Designing a minibinder against a rotifer tetratricopeptide repeat protein

The target is a tetratricopeptide repeat protein from Rotaria magnacalcarata, possibly just one domain of it. The binding site runs across several of its helices and adjoining loops, mixing hydrophobic side chains with polar and charged ones.

Target sequence: MEDWSSELPFYKKSLEIALKCYPSDHYNLSKLYSSVATMYQTLEDYSSGLPFHEKALEILQKIKPSNNAELFAAYIHISGIYFKLGEDSTGMLFVERVIELQPESLPEDHPFQILRQHFASLREKS

The starting binder, 63 residues long: MSRKKRERKRRRKRRALRRLSAYISSLADKYDLDDPDDLAEFLELFAQAILEFVEEEEEIEEE

A model of the two together, with the target as the first chain:
Amino acid sequence: MEDWSSELPFYKKSLEIALKCYPSDHYNLSKLYSSVATMYQTLEDYSSGLPFHEKALEILQKIKPSNNAELFAAYIHISGIYFKLGEDSTGMLFVERVIELQPESLPEDHPFQILRQHFASLREKS
Amino acid sequence: MSRKKRERKRRRKRRALRRLSAYISSLADKYDLDDPDDLAEFLELFAQAILEFVEEEEEIEEE
Repeated sequence: MEDWSSELPFYKKSLEIALKCYPSDHYNLSKLYSSVATMYQTLEDYSSGLPFHEKALEILQKIKPSNNAELFAAYIHISGIYFKLGEDSTGMLFVERVIELQPESLPEDHPFQILRQHFASLREKS
Repeated sequence: MSRKKRERKRRRKRRALRRLSAYISSLADKYDLDDPDDLAEFLELFAQAILEFVEEEEEIEEE
């Protein structure tokens, strides 16, 4: 069932409860922020979901994850939302951040090389 | 023995990364990345695929 209007208040309440259960820098809180943000994204309410994605990113930046892939996914998610909102310049900045954080010696078949190659082409136009 | 187990885990993680790369390449061929709406959809699917890959890596490490 896709009854989004009945689901949203539950997600908001769940976040309120989780904020009482976890300290502000807990990894599980970053996952919950991402889950709530994804719910807004499913409802195509990108502007409401964006602050929750940004909170998840803020936590991931503080806890220095042992695997940076999750941090990069957060940057990529936020960039996609800004493009959906018509904020192309801001979206570009988030993609550029992902590219800046990658080692230049990545194998040609690494998934982030597609991102690098595409955005390197866009930079040549500027 | 534990060395062999770590080697198998590394090989499984590498295979998972290659599958992710192939999937992302297929998305890049499907979408027009110069179109902002297509680019946004591509980025959304990319981010979801990365998160699924992270879960797969964690499962492999726990075995």

All structures and binding effects described here are predicted by computer, and none is measured. Each design is made from the best design so far and compared with it. Swaps are always in the binder, and the residues they contact belong to the target.

The first design combines I24A, L43I and E44Y. I24 rests against target I114, L43 sits among I76, S79, G80, F83 and V95, and E44 hydrogen-bonds to Q41. It ranks far lower, and no reliable bound structure emerges. Branching close to the backbone may fit poorly at position 43, but any of these swaps could be responsible.

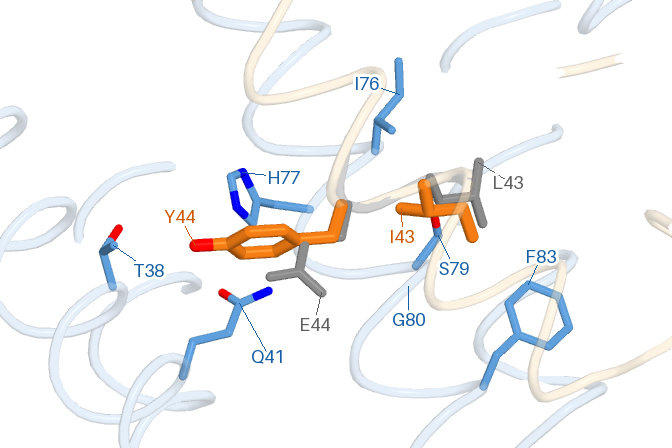
L43I and E44Y laid onto the earlier pose near target Q41, I76 and F83, with old side chains gray, new ones orange and target residues blue. In every panel, a dashed line is a polar contact in that particular model; only those that persist from model to model count as bonds in the text.

Next come L17I and E57Q. L17 leans on target P111, and E57 hydrogen-bonds to N67. The calculation disfavors the pair. I17 only grazes H110 and P111, Q57 finds no lasting partner, and binder S21 stops packing against P111. Either weakened end of the interface could account for the drop.

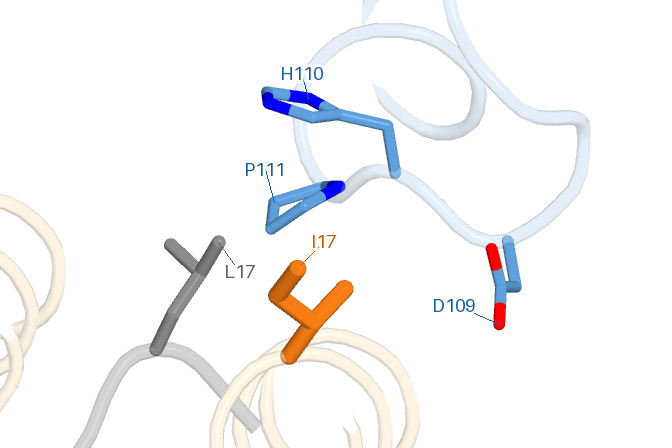
L17I beside target D109, H110 and P111.

Another design brings together L17D, E41N and A47G. L17 contacts target P111, E41 forms a salt bridge with K84, and A47 lies against I76 and H77. This ranks higher, and all three swaps carry forward. D17 hardly reaches the target, N41 hydrogen-bonds to K84, and the backbone at binder G47 and Q48 hydrogen-bonds to H77. Removing a methyl group may let the helix approach H77 more closely, though the glycine's own contribution is not isolated.

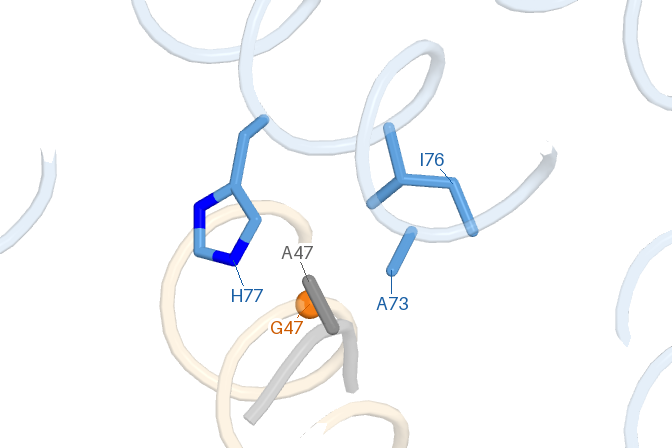
A47G next to target A73, I76 and H77.

R18P and L43F follow. R18 has no regular target contact, while L43 nestles against I76, S79, G80 and F83. The calculation strongly disfavors this design and cannot place it with confidence. Proline could disrupt the binder's first helix, phenylalanine could be too bulky for the leucine's space, or both.

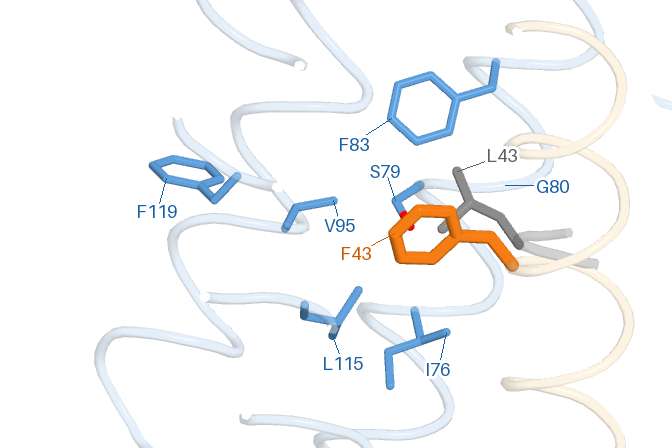
L43F among target I76, S79, G80, F83 and F119.

Now take L43I, G47E and Q48S. L43 occupies that same hollow, and the backbone of G47 and Q48 bonds to target H77. The result ranks far lower, with no dependable binding geometry. Glutamate may crowd the close approach at position 47. Every design that replaces L43 has lost its pose, which suggests the leucine matters, although other swaps always accompany the change.

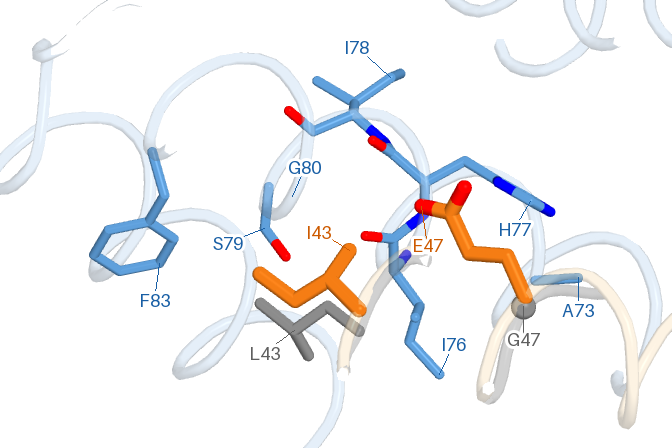
L43I and G47E laid onto the earlier pose, facing target I76, H77, G80 and F83.

L51D alone replaces a leucine that lies against target A73. The calculation favors it, and it joins the best design so far. D51 both touches and hydrogen-bonds to H77, while binder Q48 gives up its backbone bond to that histidine and binder E44 loses contact with Q41. A carboxylate is a good partner for a histidine ring, and that pairing probably outweighs the lost contacts.

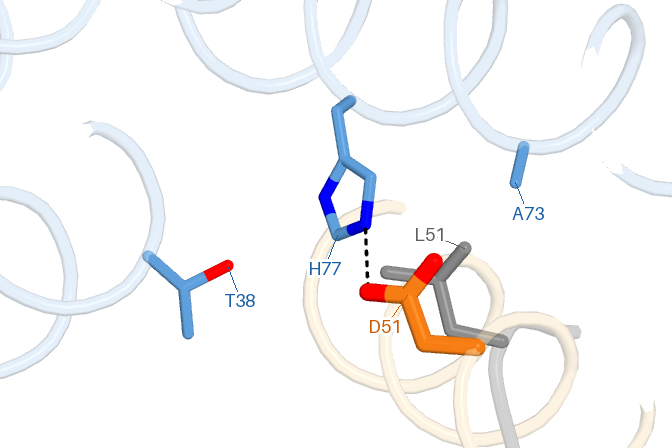
L51D near target A73 and H77.

The next set is I24V, L33T and A40L. At this stage I24 touches target P111, L33 touches H118, and A40 sits against F83 and K84. It ranks much lower. The new residues keep those partners, and T33 even adds a hydrogen bond to H118 and contact with F119. However, binder N41 and E44 lose their hydrogen bond and salt bridge to K84, and binder L43 leaves S79. The larger L40 may be pushing this region apart, though it is not tested alone.

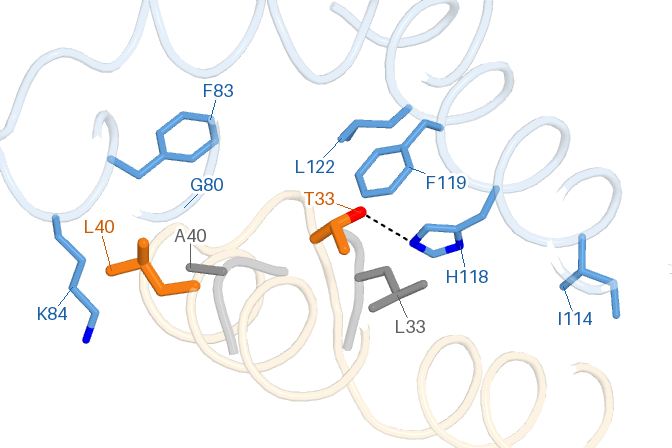
L33T and A40L with target F83, K84, H118 and F119.

D34E lengthens a loop residue that only brushes target H118, L122 and K125. The ranking is essentially unchanged, so D34 stays. E34 reaches L122 and forms a salt bridge with K125, and binder A28 meets H118. A charge pair at the exposed rim may add little because water competes for both partners.

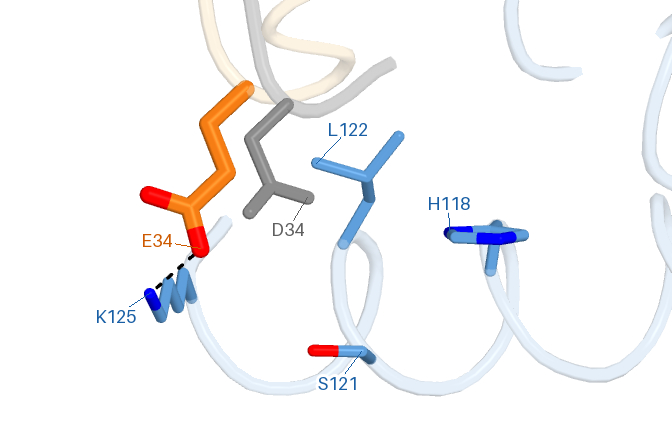
D34E near target H118, L122 and K125.

I50R changes a residue tucked against target A69, A73 and F112. This is heavily disfavored by the calculation. R50 hydrogen-bonds to the backbone of A69 but gives up the hydrophobic packing, and binder L43 loses I76. A long, charged side chain seems a poor match for this nonpolar patch.

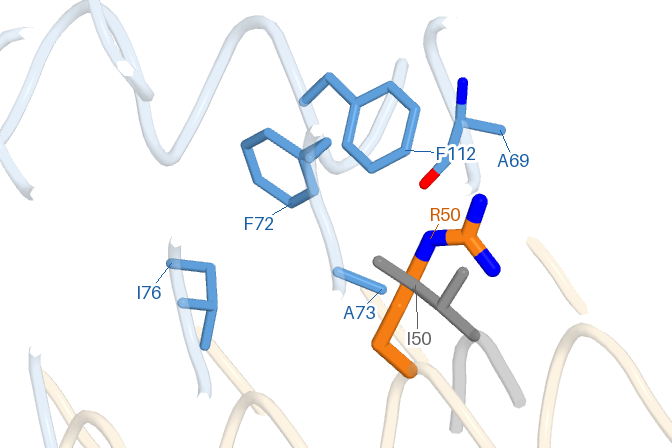
I50R among target A69, A73, I76 and F112.

S21E, L33E and F42Y go in together. S21 touches target P111, L33 rests on H118, and F42 skims L115. The design ranks far lower. E21 only brushes D109 and P111, E33 leaves H118 for glancing contact with L122 and K125, and Y42 just reaches F119. Binder F46 also loses P111. An acid near target D109 could be repelled, but the three effects cannot be separated.

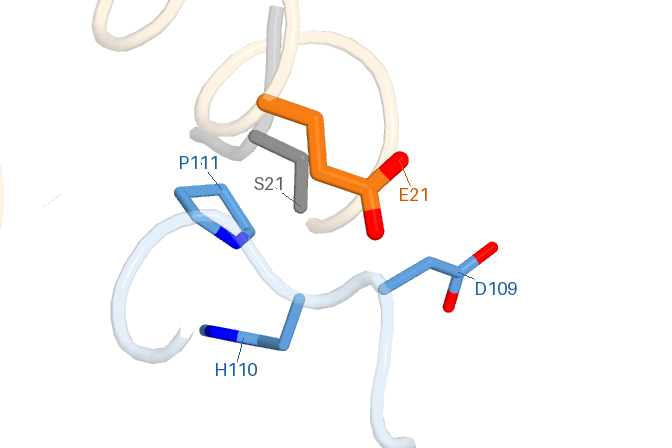
S21E beside target D109, H110 and P111.

S25V alters a serine at the fringe of target I114. The calculation has no real preference, and the serine remains. Valine makes equally faint contact, so it probably buries too little surface to matter.

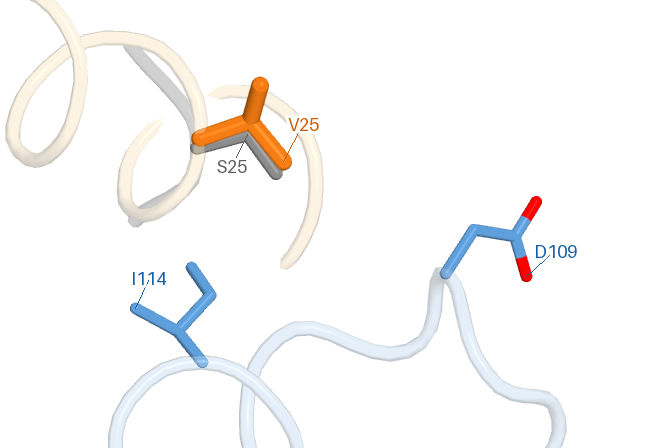
S25V near target D109 and I114.

L33F is paired with I50V. L33 contacts target H118, and I50 contacts A69, A73 and F112. The two designs rank about level, and neither swap is kept. F33 holds on to H118, while V50 retains only A73. Elsewhere binder P36 gains D88 and binder F46 loses P111. A smaller hydrophobic residue appears tolerable at position 50, unless F33 is masking a cost.

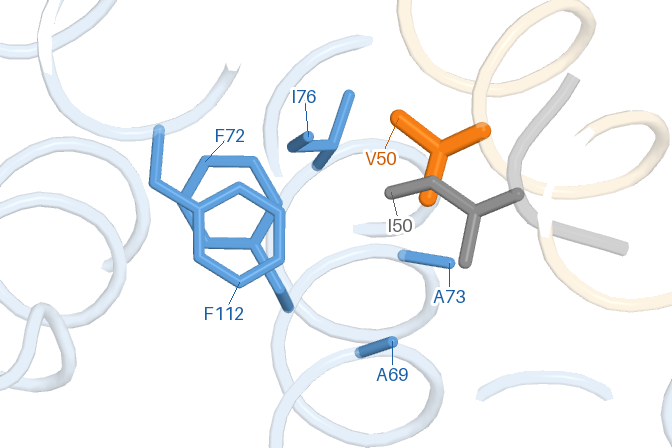
I50V among target A69, A73 and F112.

Then come L39V, Q48G and E58Q. L39 lies on target F83, and Q48 scarcely meets H77. E58 hydrogen-bonds to Y27 and forms a salt bridge with K31, but also sits near the like-charged E70. The outcome is roughly a tie, so the best design so far stands. V39 touches F83 and F119, G48 stays marginal, and Q58 keeps the Y27 bond. Neutralizing position 58 removes both an attraction and a repulsion, which may cancel.

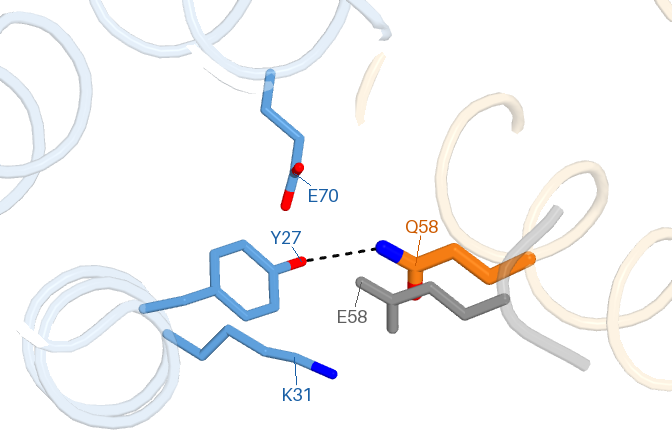
E58Q with target Y27, K31 and E70.

D37R and F46L are tried together. D37 has no consistent partner, while F46 contacts target I76, P111, F112 and L115. This design ranks higher, and both swaps are adopted. R37 forms a salt bridge with D88 and hydrogen-bonds to the backbone of F83, and L46 keeps I76 and L115. Binder D17, I24 and D34 gain contacts with P111, L115 and K125 respectively, while binder L33 leaves H118. The gain could come from the arginine's reach and charge, from the smaller leucine letting the helices settle, or from both.

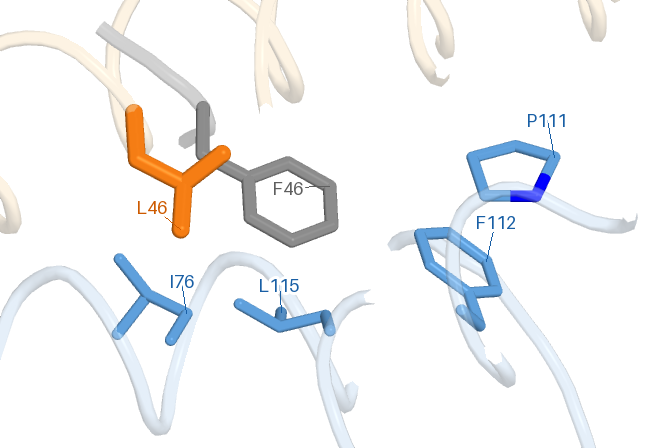
F46L among target I76, P111, F112 and L115.

F53Y adds a hydroxyl to a ring that lies against target A69 and F112. Its rank hardly moves, and F53 is retained. The tyrosine keeps A69 but loses F112, so the hydroxyl apparently offers nothing useful here.

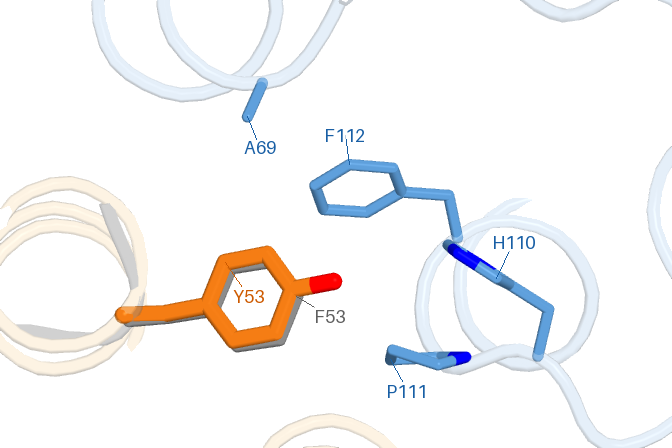
F53Y near target A69 and F112.

R10E reverses the charge of a residue with no persistent target contact. The calculation is indifferent, and R10 stays. The glutamate finds no partner either, as expected for a position away from the interface.

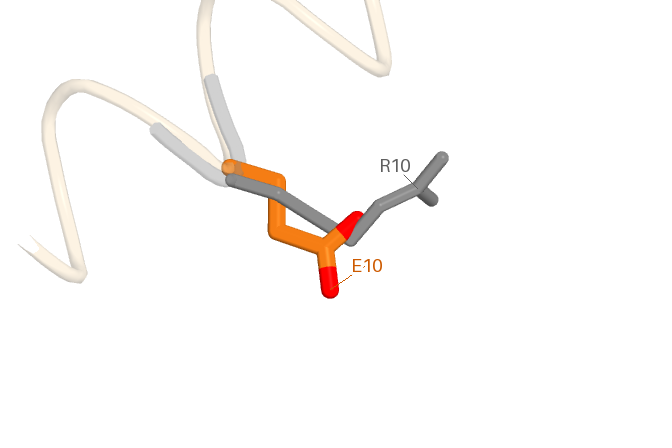
R10E, with no target residue close enough to be drawn.

S21L replaces a serine that touches target P111 and hydrogen-bonds to the backbone of D109. It ranks about the same and is not carried forward. L21 contacts P111 and I114 but cannot make the hydrogen bond, while binder P36 loses F83 and binder F42 loses L115. The added packing seems merely to offset the losses.

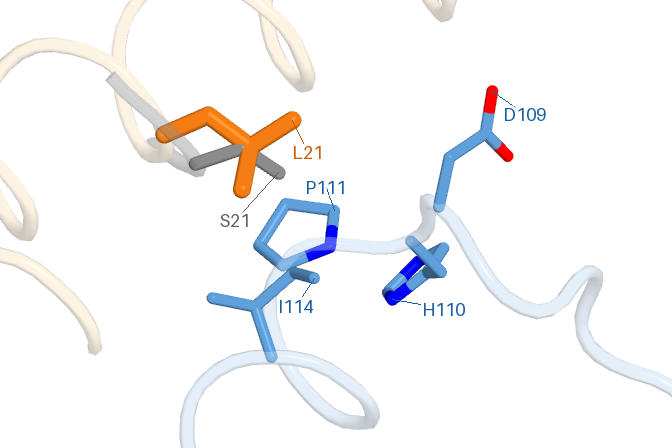
S21L beside target D109, P111 and I114.

The best design overall carries L17D, D37R, E41N, F46L, A47G and L51D. It ranks far higher than the start, and its interface is predicted with confidence.

Final sequence: MSRKKRERKRRRKRRADRRLSAYISSLADKYDLDDPRDLANFLELLGQAIDEFVEEEEEIEEE

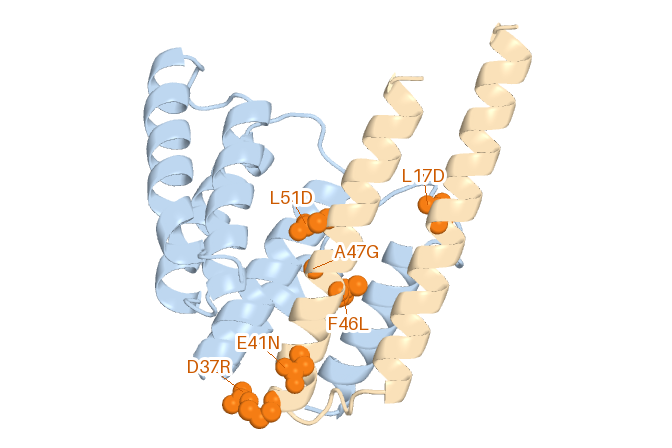
The final complex, with the target pale blue, the binder pale orange and the side chains that differ from the start as orange spheres.

So what does this target want? The predictions favor a hydrophobic stripe along the binder's second helix. L43 fits against target I76, S79, G80, F83 and F119, L46 against I76 and L115, and I50 against A73 and F112. Small residues at binder positions 40 and 47 appear to suit the close approach to target F83, K84 and H77. The first helix covers target P111 with L20, S21 and I24.

Around that core, the predictions favor matched polar partners. The clearest is aspartate at binder position 51 for target H77. Arginine at 37 facing target D88, and N41 and E44 facing target K84, also belong to the best design, though their separate contributions are unknown.

The firmest thing to avoid is arginine at position 50. Replacing L43, enlarging positions 40 or 47, putting proline in the first helix, and placing acids at 21 and 33 all look risky, but that evidence comes from combined swaps. The single swaps tried at binder positions 10, 25, 34 and 53, like leucine at 21, make little difference to predicted binding.